# Nanobody variants against an Actinomycetes ABM domain-containing protein

The target is an ABM domain-containing protein from Actinomycetes.

Target sequence: MLVVTRLRTPSGPDTPSGPGNPDPAAEQGLREGLLRALAILAAKPGYVGGGVGRNIDDPTLWVLTTHWKNVGSYRRALGSYEGKMHIQPLMVHALDEPSAYEVVEEGTDLNEARSRSLG

Starting nanobody, numbered sequentially along the chain: QVQLQESGGGLVQPGGSLRLSCAASGFTIDKATMSWVRQAPGEGREWVSSIFVEDGSIYYADSVKGRFTIARDNVKNTLYLLMDSLKSDDTAVYYCARKSYSSGFYSWGQGTQVTVSS

Co-folded model of the target and the binder:
Amino acid sequence: MLVVTRLRTPSGPDTPSGPGNPDPAAEQGLREGLLRALAILAAKPGYVGGGVGRNIDDPTLWVLTTHWKNVGSYRRALGSYEGKMHIQPLMVHALDEPSAYEVVEEGTDLNEARSRSLG
Amino acid sequence: QVQLQESGGGLVQPGGSLRLSCAASGFTIDKATMSWVRQAPGEGREWVSSIFVEDGSIYYADSVKGRFTIARDNVKNTLYLLMDSLKSDDTAVYYCARKSYSSGFYSWGQGTQVTVSS
């Protein structure tokens, strides 16, 4: 299970919002929130790996990536107290795009994806 | 089609109360994680409260805890935010949101304006 969540820093009251002009207070809040989210997720059963990044061309654009043993492990991590309290509220800053992917390796049968529920 | 329509905002004095409503269509609100999110002028989105689909547990942001109450009416398919002891810092557009765990997407309403001033 691969999760790729891209997020945008909120605009500040005194600076123009958009690509390349992050509000420093909002950026610090997002950075701290994402690193805390990664630490919480890294401690959950079925976590394989992940990271937090900031786009090198657009510093208002951030990414949280995680790898999970399966979708159930990911859902249980988000449904935990820490997930509900610290991670899911942070996702209000996420871009409106799909974030969850099945792993594809040599020999993966993608026809099975129809029978799976991500629900 | 998922649709969310907020209402009940308005102008209120500090210490006053309001009840916000969010009429939902295209899904059943007790089968989704439902949230209130607000945005003050010139600021980013701020999470306010959620009811989680897994167990119906309710969480609040520290800034509103003890003053706001999230509730739902499954017969009317409507989410509520009961706001008491309102402060000027509560002035914002309030959005109802539905969250998908697997995609990370929120479905948003158009919002309702709450203005707290004397």

All structures and binding effects described here are computed, not measured.

## Step 1: Asp55→Trp

Asp55, in the binder's CDR2 loop, forms a salt bridge with target Lys84. Its replacement by tryptophan is predicted to be strongly deleterious. The variant has no reliable binding pose, so its contacts are unknown. Trading a compact negative charge for a bulky neutral ring probably deprives the lysine of a useful partner. The starting design remains the baseline.

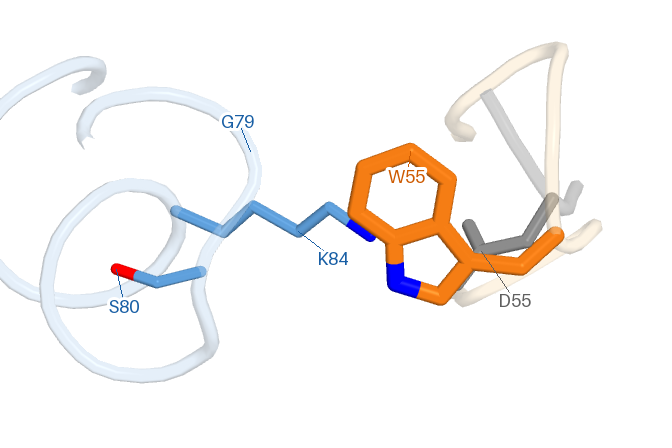
Asp55→Trp overlaid on the earlier pose near target Gly79, Ser80 and Lys84, with the old side chain gray, the new one orange and target residues blue. Throughout, dashed lines are the polar contacts of just the one model drawn; only those that persist from model to model count as bonds in the text.

## Step 2: Asp55→Ala and Tyr59→Phe

Both replacements lie in CDR2, where Asp55 pairs with target Lys84 and Tyr59 rests against target Tyr81, Lys84 and Met85. Predicted affinity falls sharply, and no dependable complex emerges. Alanine removes the charge without adding bulk, which again suggests that the salt bridge matters, although the missing tyrosine hydroxyl could also contribute.

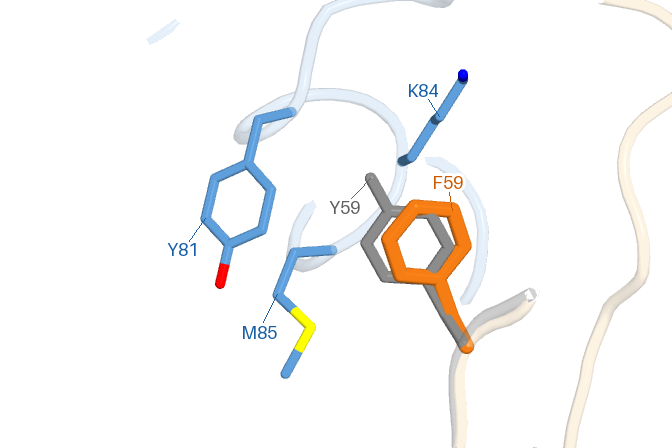
Tyr59→Phe overlaid on the earlier pose, beside target Tyr81, Lys84 and Met85.

## Step 3: Asp55→Trp and Ser102→Leu

The binder's partner for target Lys84 changes together with CDR3 Ser102, which only grazes target Arg75, Ser99 and Ala100. The modelled interface deteriorates severely, and the binder cannot be placed with confidence. Since Asp55→Trp does the same alone, this step says little about the leucine.

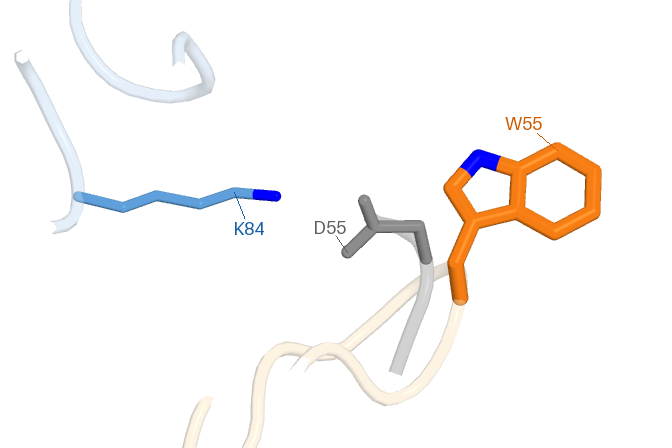
Asp55→Trp superimposed on the earlier pose, next to target Lys84.

## Step 4: Ser102→Gly

This replacement removes the side chain of binder Ser102, lightly in touch with target Arg75, Ser99 and Ala100. It is predicted to be neutral and is not carried forward. Gly102 skims target Tyr74, Leu78, Ser99 and Ala100, while binder Phe105 loses its packing against target Glu97 and Pro98. Neither the serine hydroxyl nor that packing appears essential here.

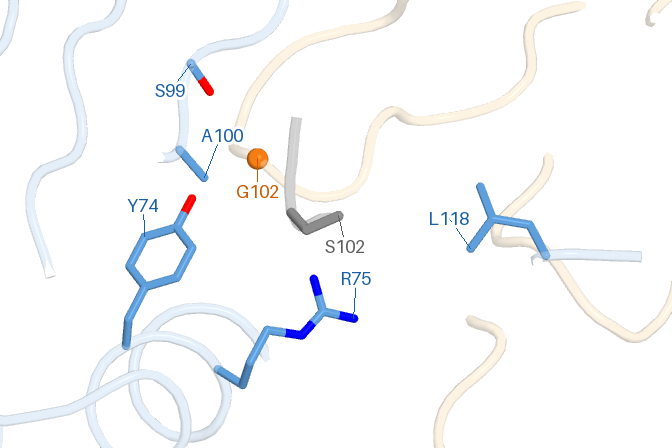
Ser102→Gly with target Tyr74, Arg75, Ser99, Ala100 and Leu118.

## Step 5: Lys99→Phe

In CDR3, Lys99 lies against target Gln88 and hydrogen-bonds to it. With phenylalanine there, the modelled interface improves, and this variant becomes the baseline.

Phe99 gives up the hydrogen bond but keeps contact with target Gln88 and also reaches Leu78 and Met91. These nonpolar side chains on the target's helical surface probably suit an aromatic ring better than a lysine, whose charge is costly to shield from water.

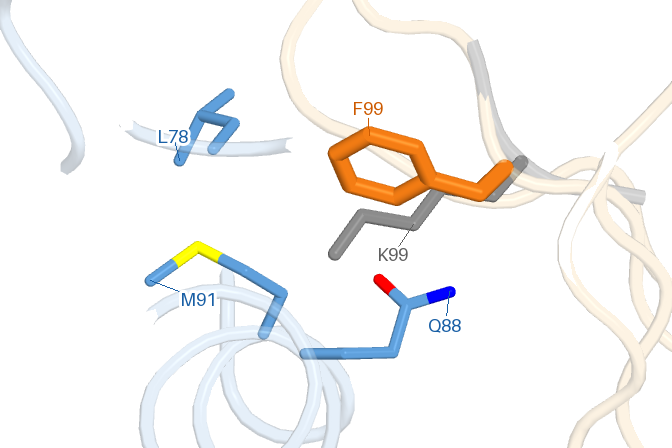
Lys99→Phe among target Leu78, Gln88 and Met91.

## Step 6: Ser35→Phe and Tyr59→Gln

Ser35 in CDR1 has no persistent contact with the target, whereas binder Tyr59 covers target Tyr81, Lys84 and Met85. Together the replacements are predicted to be highly deleterious. No trustworthy pose remains. Glutamine may be a poor substitute for the broad tyrosine ring, or Phe35 may crowd its neighbours within the binder; the two effects cannot be separated.

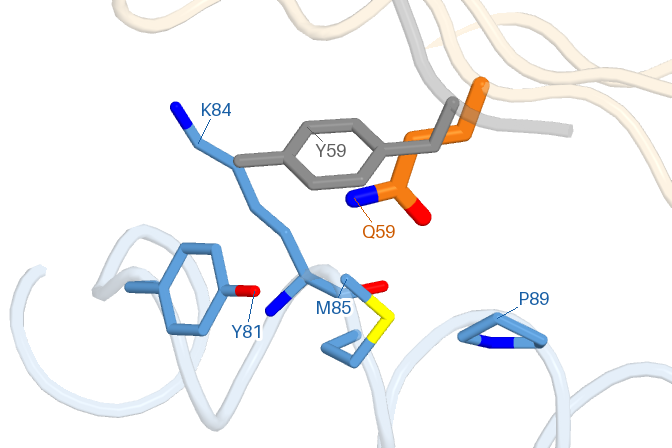
Tyr59→Gln with target Tyr81, Lys84, Met85 and Pro89.

## Step 7: Phe52→Leu

The ring of CDR2 Phe52 sits against target Lys84 and Gln88. With leucine in its place, predicted affinity falls steeply, and the binding arrangement becomes uncertain. Leucine is also hydrophobic, so the position seems to need something more, perhaps the reach and flat face that a ring offers to those long target side chains.

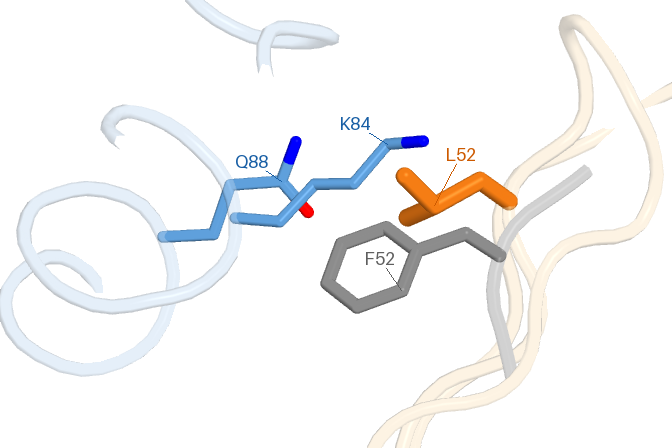
Phe52→Leu beside target Lys84 and Gln88.

## Step 8: Tyr106→Phe

In the baseline, CDR3 Tyr106 contacts target Met91 and Val92 and hydrogen-bonds to the backbone of target Gln88. Removing its hydroxyl leaves predicted affinity essentially unchanged. Phe106 loses the hydrogen bond but retains the nonpolar contacts, suggesting that the ring does most of the work. The baseline keeps tyrosine.

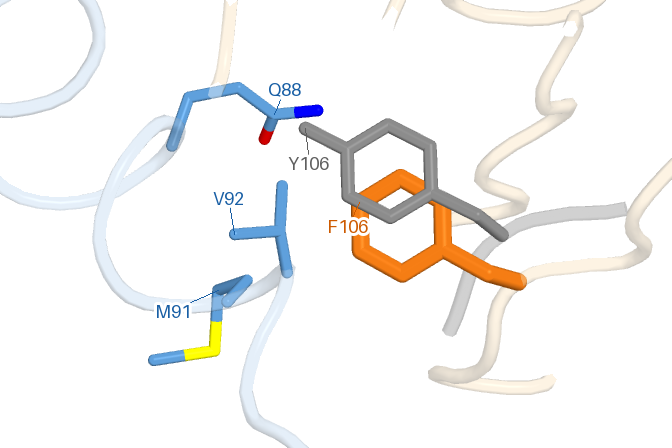
Tyr106→Phe against target Gln88, Met91 and Val92.

## Step 9: Ser35→Tyr and Phe52→Gln

This step enlarges binder Ser35, which makes no lasting target contact, and puts an amide where binder Phe52 meets target Lys84 and Gln88. The modelled interface deteriorates greatly, leaving no credible pose to inspect. Loss of the ring is a plausible cause, given step 7, but bulk at position 35 may add to it.

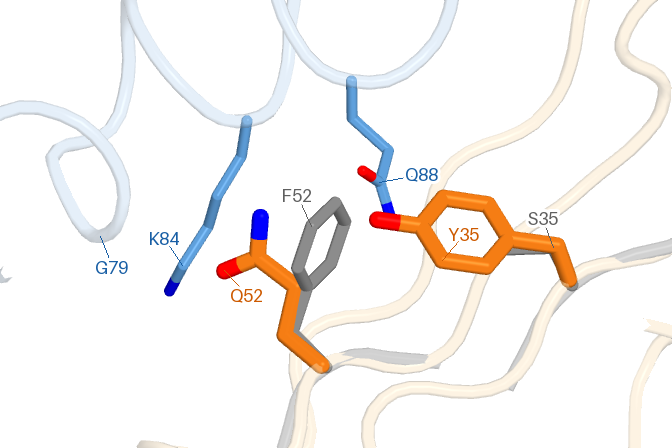
Phe52→Gln and Ser35→Tyr overlaid on the earlier pose, with target Gly79, Lys84 and Gln88.

## Step 10: Phe52→Val and Ser57→Tyr

Both CDR2 residues meet target Lys84: Ser57 through a hydrogen bond, and Phe52 through packing that extends to target Gln88. The pair of replacements is predicted to be strongly deleterious, and the binder's position is unresolved. Shrinking one side chain while enlarging the other may spoil the fit around the lysine, though neither can be singled out.

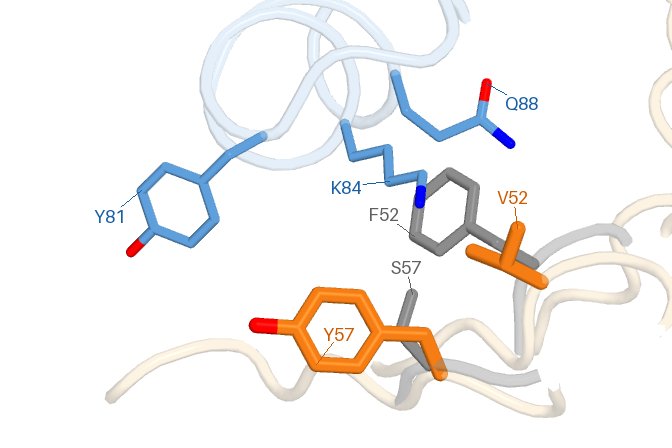
Phe52→Val and Ser57→Tyr superimposed on the earlier pose, with target Tyr81, Lys84 and Gln88.

## Step 11: Phe52→Thr

A small, branched side chain replaces the binder ring that spans target Lys84 and Gln88. Predicted affinity falls.

Thr52 keeps only the lysine contact. Binder Tyr101 gains contact with target Gly79, but binder Ser57 and Ser103 lose their hydrogen bonds to target Lys84 and Ser99, and binder Phe105 leaves target Pro98. Shorter reach again seems costly. The contacts do not explain why threonine fares less badly than leucine.

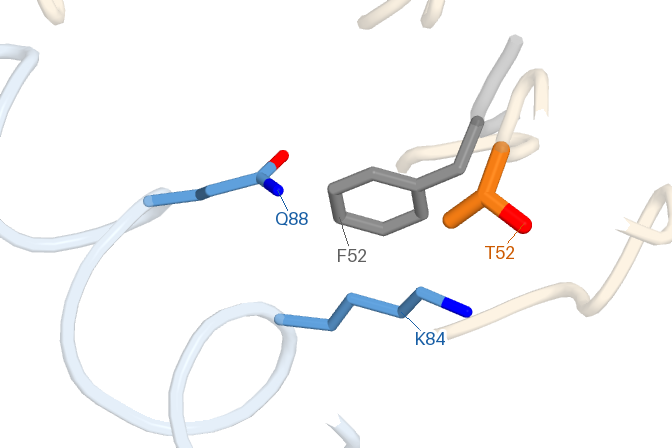
Phe52→Thr beside target Lys84 and Gln88.

## Step 12: Ser102→Leu and Phe105→Met

In the baseline's CDR3, Ser102 touches target Leu118, and Phe105 lies along target loop residues Asp96, Glu97 and Pro98. Predicted affinity rises substantially, and both replacements join Phe99 in the baseline.

Leu102 brushes target Met1, Val71, Tyr74, Arg75 and Ala100, while Met105 settles against target Ala94 and Ser99. Binder Tyr101 gains contact with target Gly79. Binder Ser57 and Tyr59 lose their interactions with target Lys84, and binder Ser103 still hydrogen-bonds to target Ser99, though no longer backbone to backbone.

Leucine may loosely cover a partly nonpolar patch, and flexible methionine may follow the loop better than a rigid ring. This step alone cannot divide the credit.

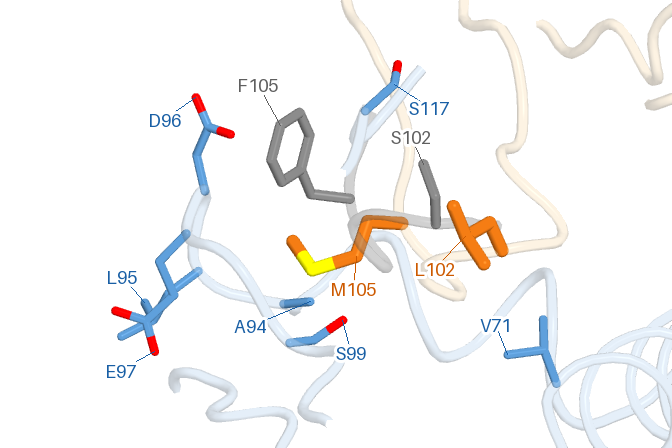
Phe105→Met and Ser102→Leu with target Val71, Ala94, Asp96, Glu97 and Ser99.

## Step 13: Phe99→Tyr and Tyr101→Arg

Binder Phe99 contacts target Leu78, Gln88 and Met91. Nearby in CDR3, Tyr101 lies across target Arg75, Leu78, Gly79 and Gln88, hydrogen-bonding to the last. With both replaced, the modelled interface deteriorates sharply.

Tyr99 no longer reaches target Met91, and Arg101 trades the tyrosine's contacts for a positive charge close to target Arg75. Charge repulsion and lost packing could both contribute.

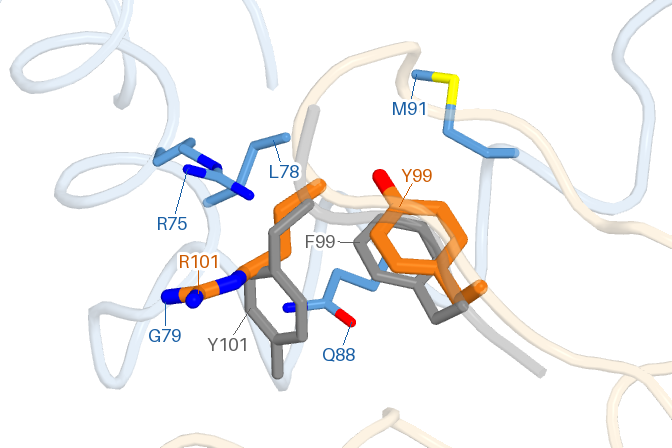
Tyr101→Arg and Phe99→Tyr with target Arg75, Leu78, Gly79, Gln88 and Met91.

## Step 14: Phe99→Tyr

Here the only change is a hydroxyl on the binder ring facing target Leu78, Gln88 and Met91. It is predicted to be strongly deleterious.

Tyr99 hydrogen-bonds to target Tyr74 in place of its former packing, and binder Tyr101 stops packing against target Gly79 and Gln88. Renewed contacts between CDR2 and target Lys84 do not compensate. Satisfying the hydroxyl probably shifts the ring away from its nonpolar seat. This replacement could therefore account for step 13 without any help from the arginine.

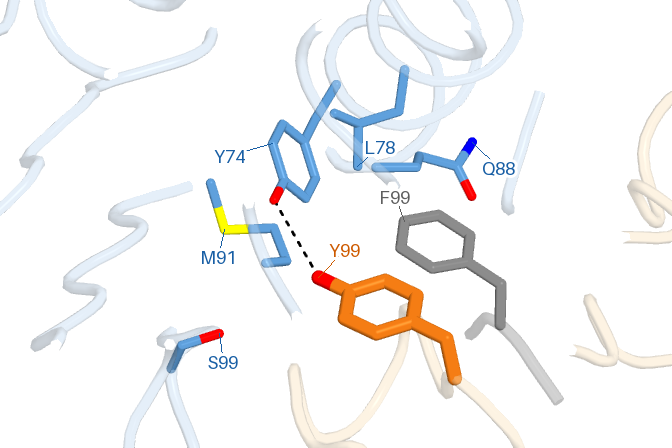
Phe99→Tyr with target Tyr74, Leu78, Gln88, Met91 and Ser99.

## Step 15: Arg98→Thr and Tyr101→Glu

CDR3 Arg98 has no stable target contact, while Tyr101 engages target Arg75, Leu78, Gly79 and Gln88. The step brings a large fall in predicted affinity.

Thr98 also stays clear of the target, and Glu101 makes only glancing contact with target Arg75. An opposite charge apparently cannot stand in for the ring's packing, although replacing Arg98 might also alter the binder loop's shape.

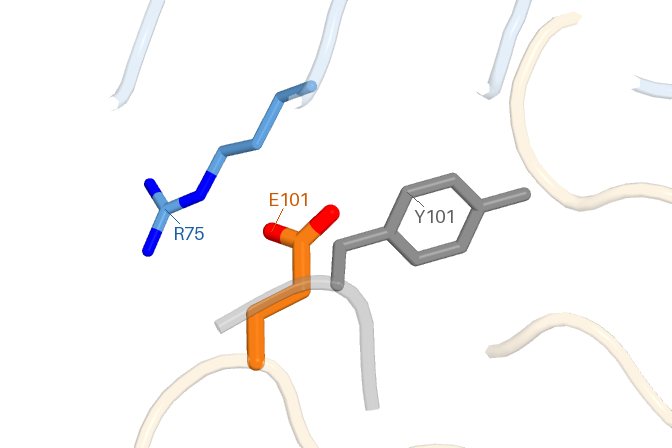
Tyr101→Glu near target Arg75, with the earlier binder overlaid on the new pose.

## Step 16: Glu54→Thr and Tyr101→Trp

CDR2 Glu54 sits at the fringe of target Gly79 and Lys84, and binder Tyr101 combines broad packing with a hydrogen bond to target Gln88. The modelled interface deteriorates severely.

Thr54 just reaches the lysine. Trp101 keeps contact with target Leu78 and Gln88 but lacks the hydrogen bond, while binder Phe99 loses target Leu78 and binder Arg45 loses target Val92. The larger ring may displace its neighbours, though its effect is not isolated.

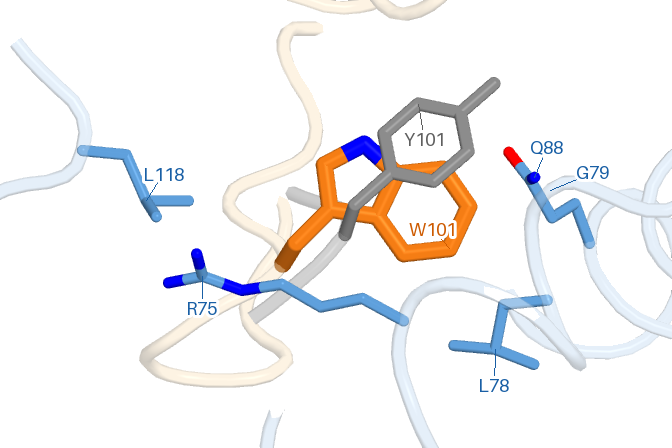
Tyr101→Trp with target Arg75, Leu78, Gly79, Gln88 and Leu118.

## Step 17: Ser100→Asp and Met105→Asn

Within CDR3, Ser100 makes no consistent target contact, and Met105 rests on target Ala94 and Ser99. The combination is predicted to be deleterious.

Asp100 finds no target partner, and Asn105 exchanges the packing for a hydrogen bond to the backbone of target Glu97. That bond may be worth less than methionine's fit, or the added charge may disturb CDR3.

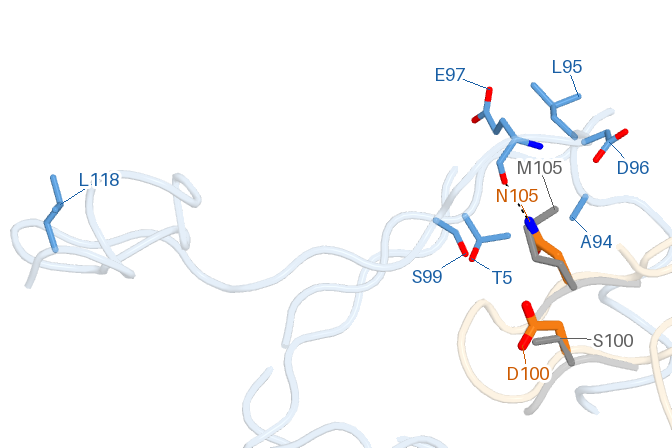
Met105→Asn and Ser100→Asp with target Ala94, Leu95, Asp96, Glu97 and Ser99.

## Step 18: Tyr101→Ile and Met105→Tyr

Binder Tyr101 spans target Arg75, Leu78, Gly79 and Gln88, and binder Met105 meets target Ala94 and Ser99. When both change, predicted affinity falls.

Ile101 contacts target Tyr74, Arg75 and Leu78 but misses Gln88. Tyr105 lies on target Glu97 and Pro98, much as Phe105 does in earlier designs, and binder Tyr106 loses its packing against target Gln88. Poorer coverage of that glutamine is a possible cause, but either replacement could be responsible.

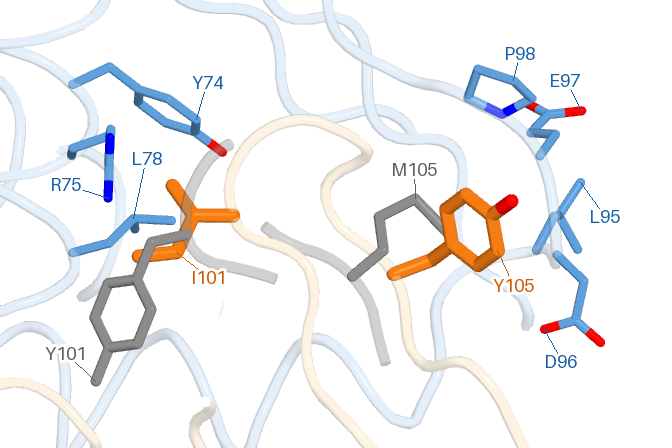
Tyr101→Ile and Met105→Tyr with target Tyr74, Arg75, Leu78, Glu97 and Pro98.

## Step 19: Leu102→Ser

Binder Leu102, in light contact with target Met1, Val71, Tyr74, Arg75 and Ala100, returns to serine while Met105 stays. The modelled interface deteriorates, so the baseline keeps leucine.

Ser102 meets target Leu118 and hydrogen-bonds to the backbone of target Gly119. Hydrogen bonds also form elsewhere, yet binder Phe99 loses target Gln88 and Met91, and binder Tyr101 loses target Gly79. Leucine thus appears to contribute in its own right, perhaps by holding CDR3 where those rings pack well.

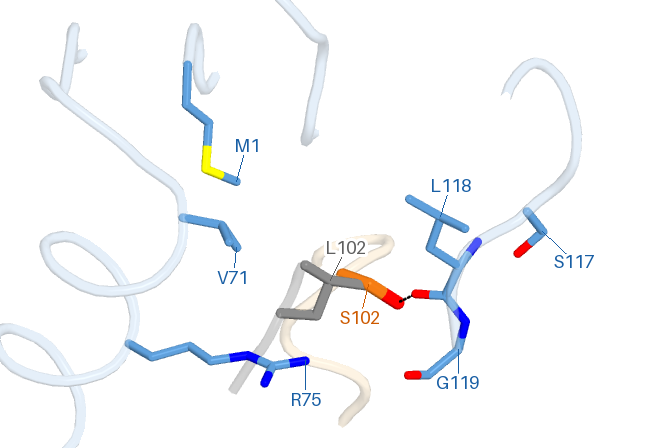
Leu102→Ser with target Met1, Val71, Arg75, Ser117, Leu118 and Gly119.

## The design with Lys99→Phe, Ser102→Leu and Phe105→Met

The variant from step 12 is the best of the series. Its predicted affinity is far above that of the start, and its interface is modelled with moderate confidence.

Final sequence: QVQLQESGGGLVQPGGSLRLSCAASGFTIDKATMSWVRQAPGEGREWVSSIFVEDGSIYYADSVKGRFTIARDNVKNTLYLLMDSLKSDDTAVYYCARFSYLSGMYSWGQGTQVTVSS

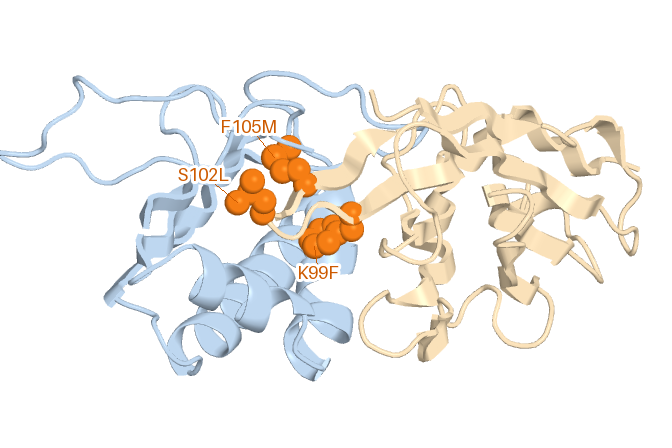
The whole final complex, with the target pale blue, the binder pale orange and the side chains that differ from the start as orange spheres.

## What the predictions favor against this target

The predictions favor aromatic packing on the target's helical surface around Leu78, Gln88, Met91 and Val92. Binder position 99 does best with phenylalanine, while 106 accepts either phenylalanine or tyrosine. Tyrosine looks preferable at 101, although its alternatives appear only alongside other replacements. Leucine is favored at 102, paired with methionine at 105, whose separate contribution is less certain.

In CDR2, the predictions favor a phenylalanine ring at 52 and aspartate at 55, both facing target Lys84, and give reason to retain Tyr59 against target Tyr81 and Met85. The binder's framework also takes part, with Val37, Arg45 and Trp108 around target Val92 and Trp47 on target Pro89, but these positions are untested.

The clearest things to avoid are giving up the salt bridge at binder position 55, shrinking 52 and adding a hydroxyl to Phe99. Bulk at 35 and charge at 101 are suspect on weaker evidence. Across CDR3, the modelled interface generally fares better by preserving nonpolar packing than by trading it for hydrogen bonds.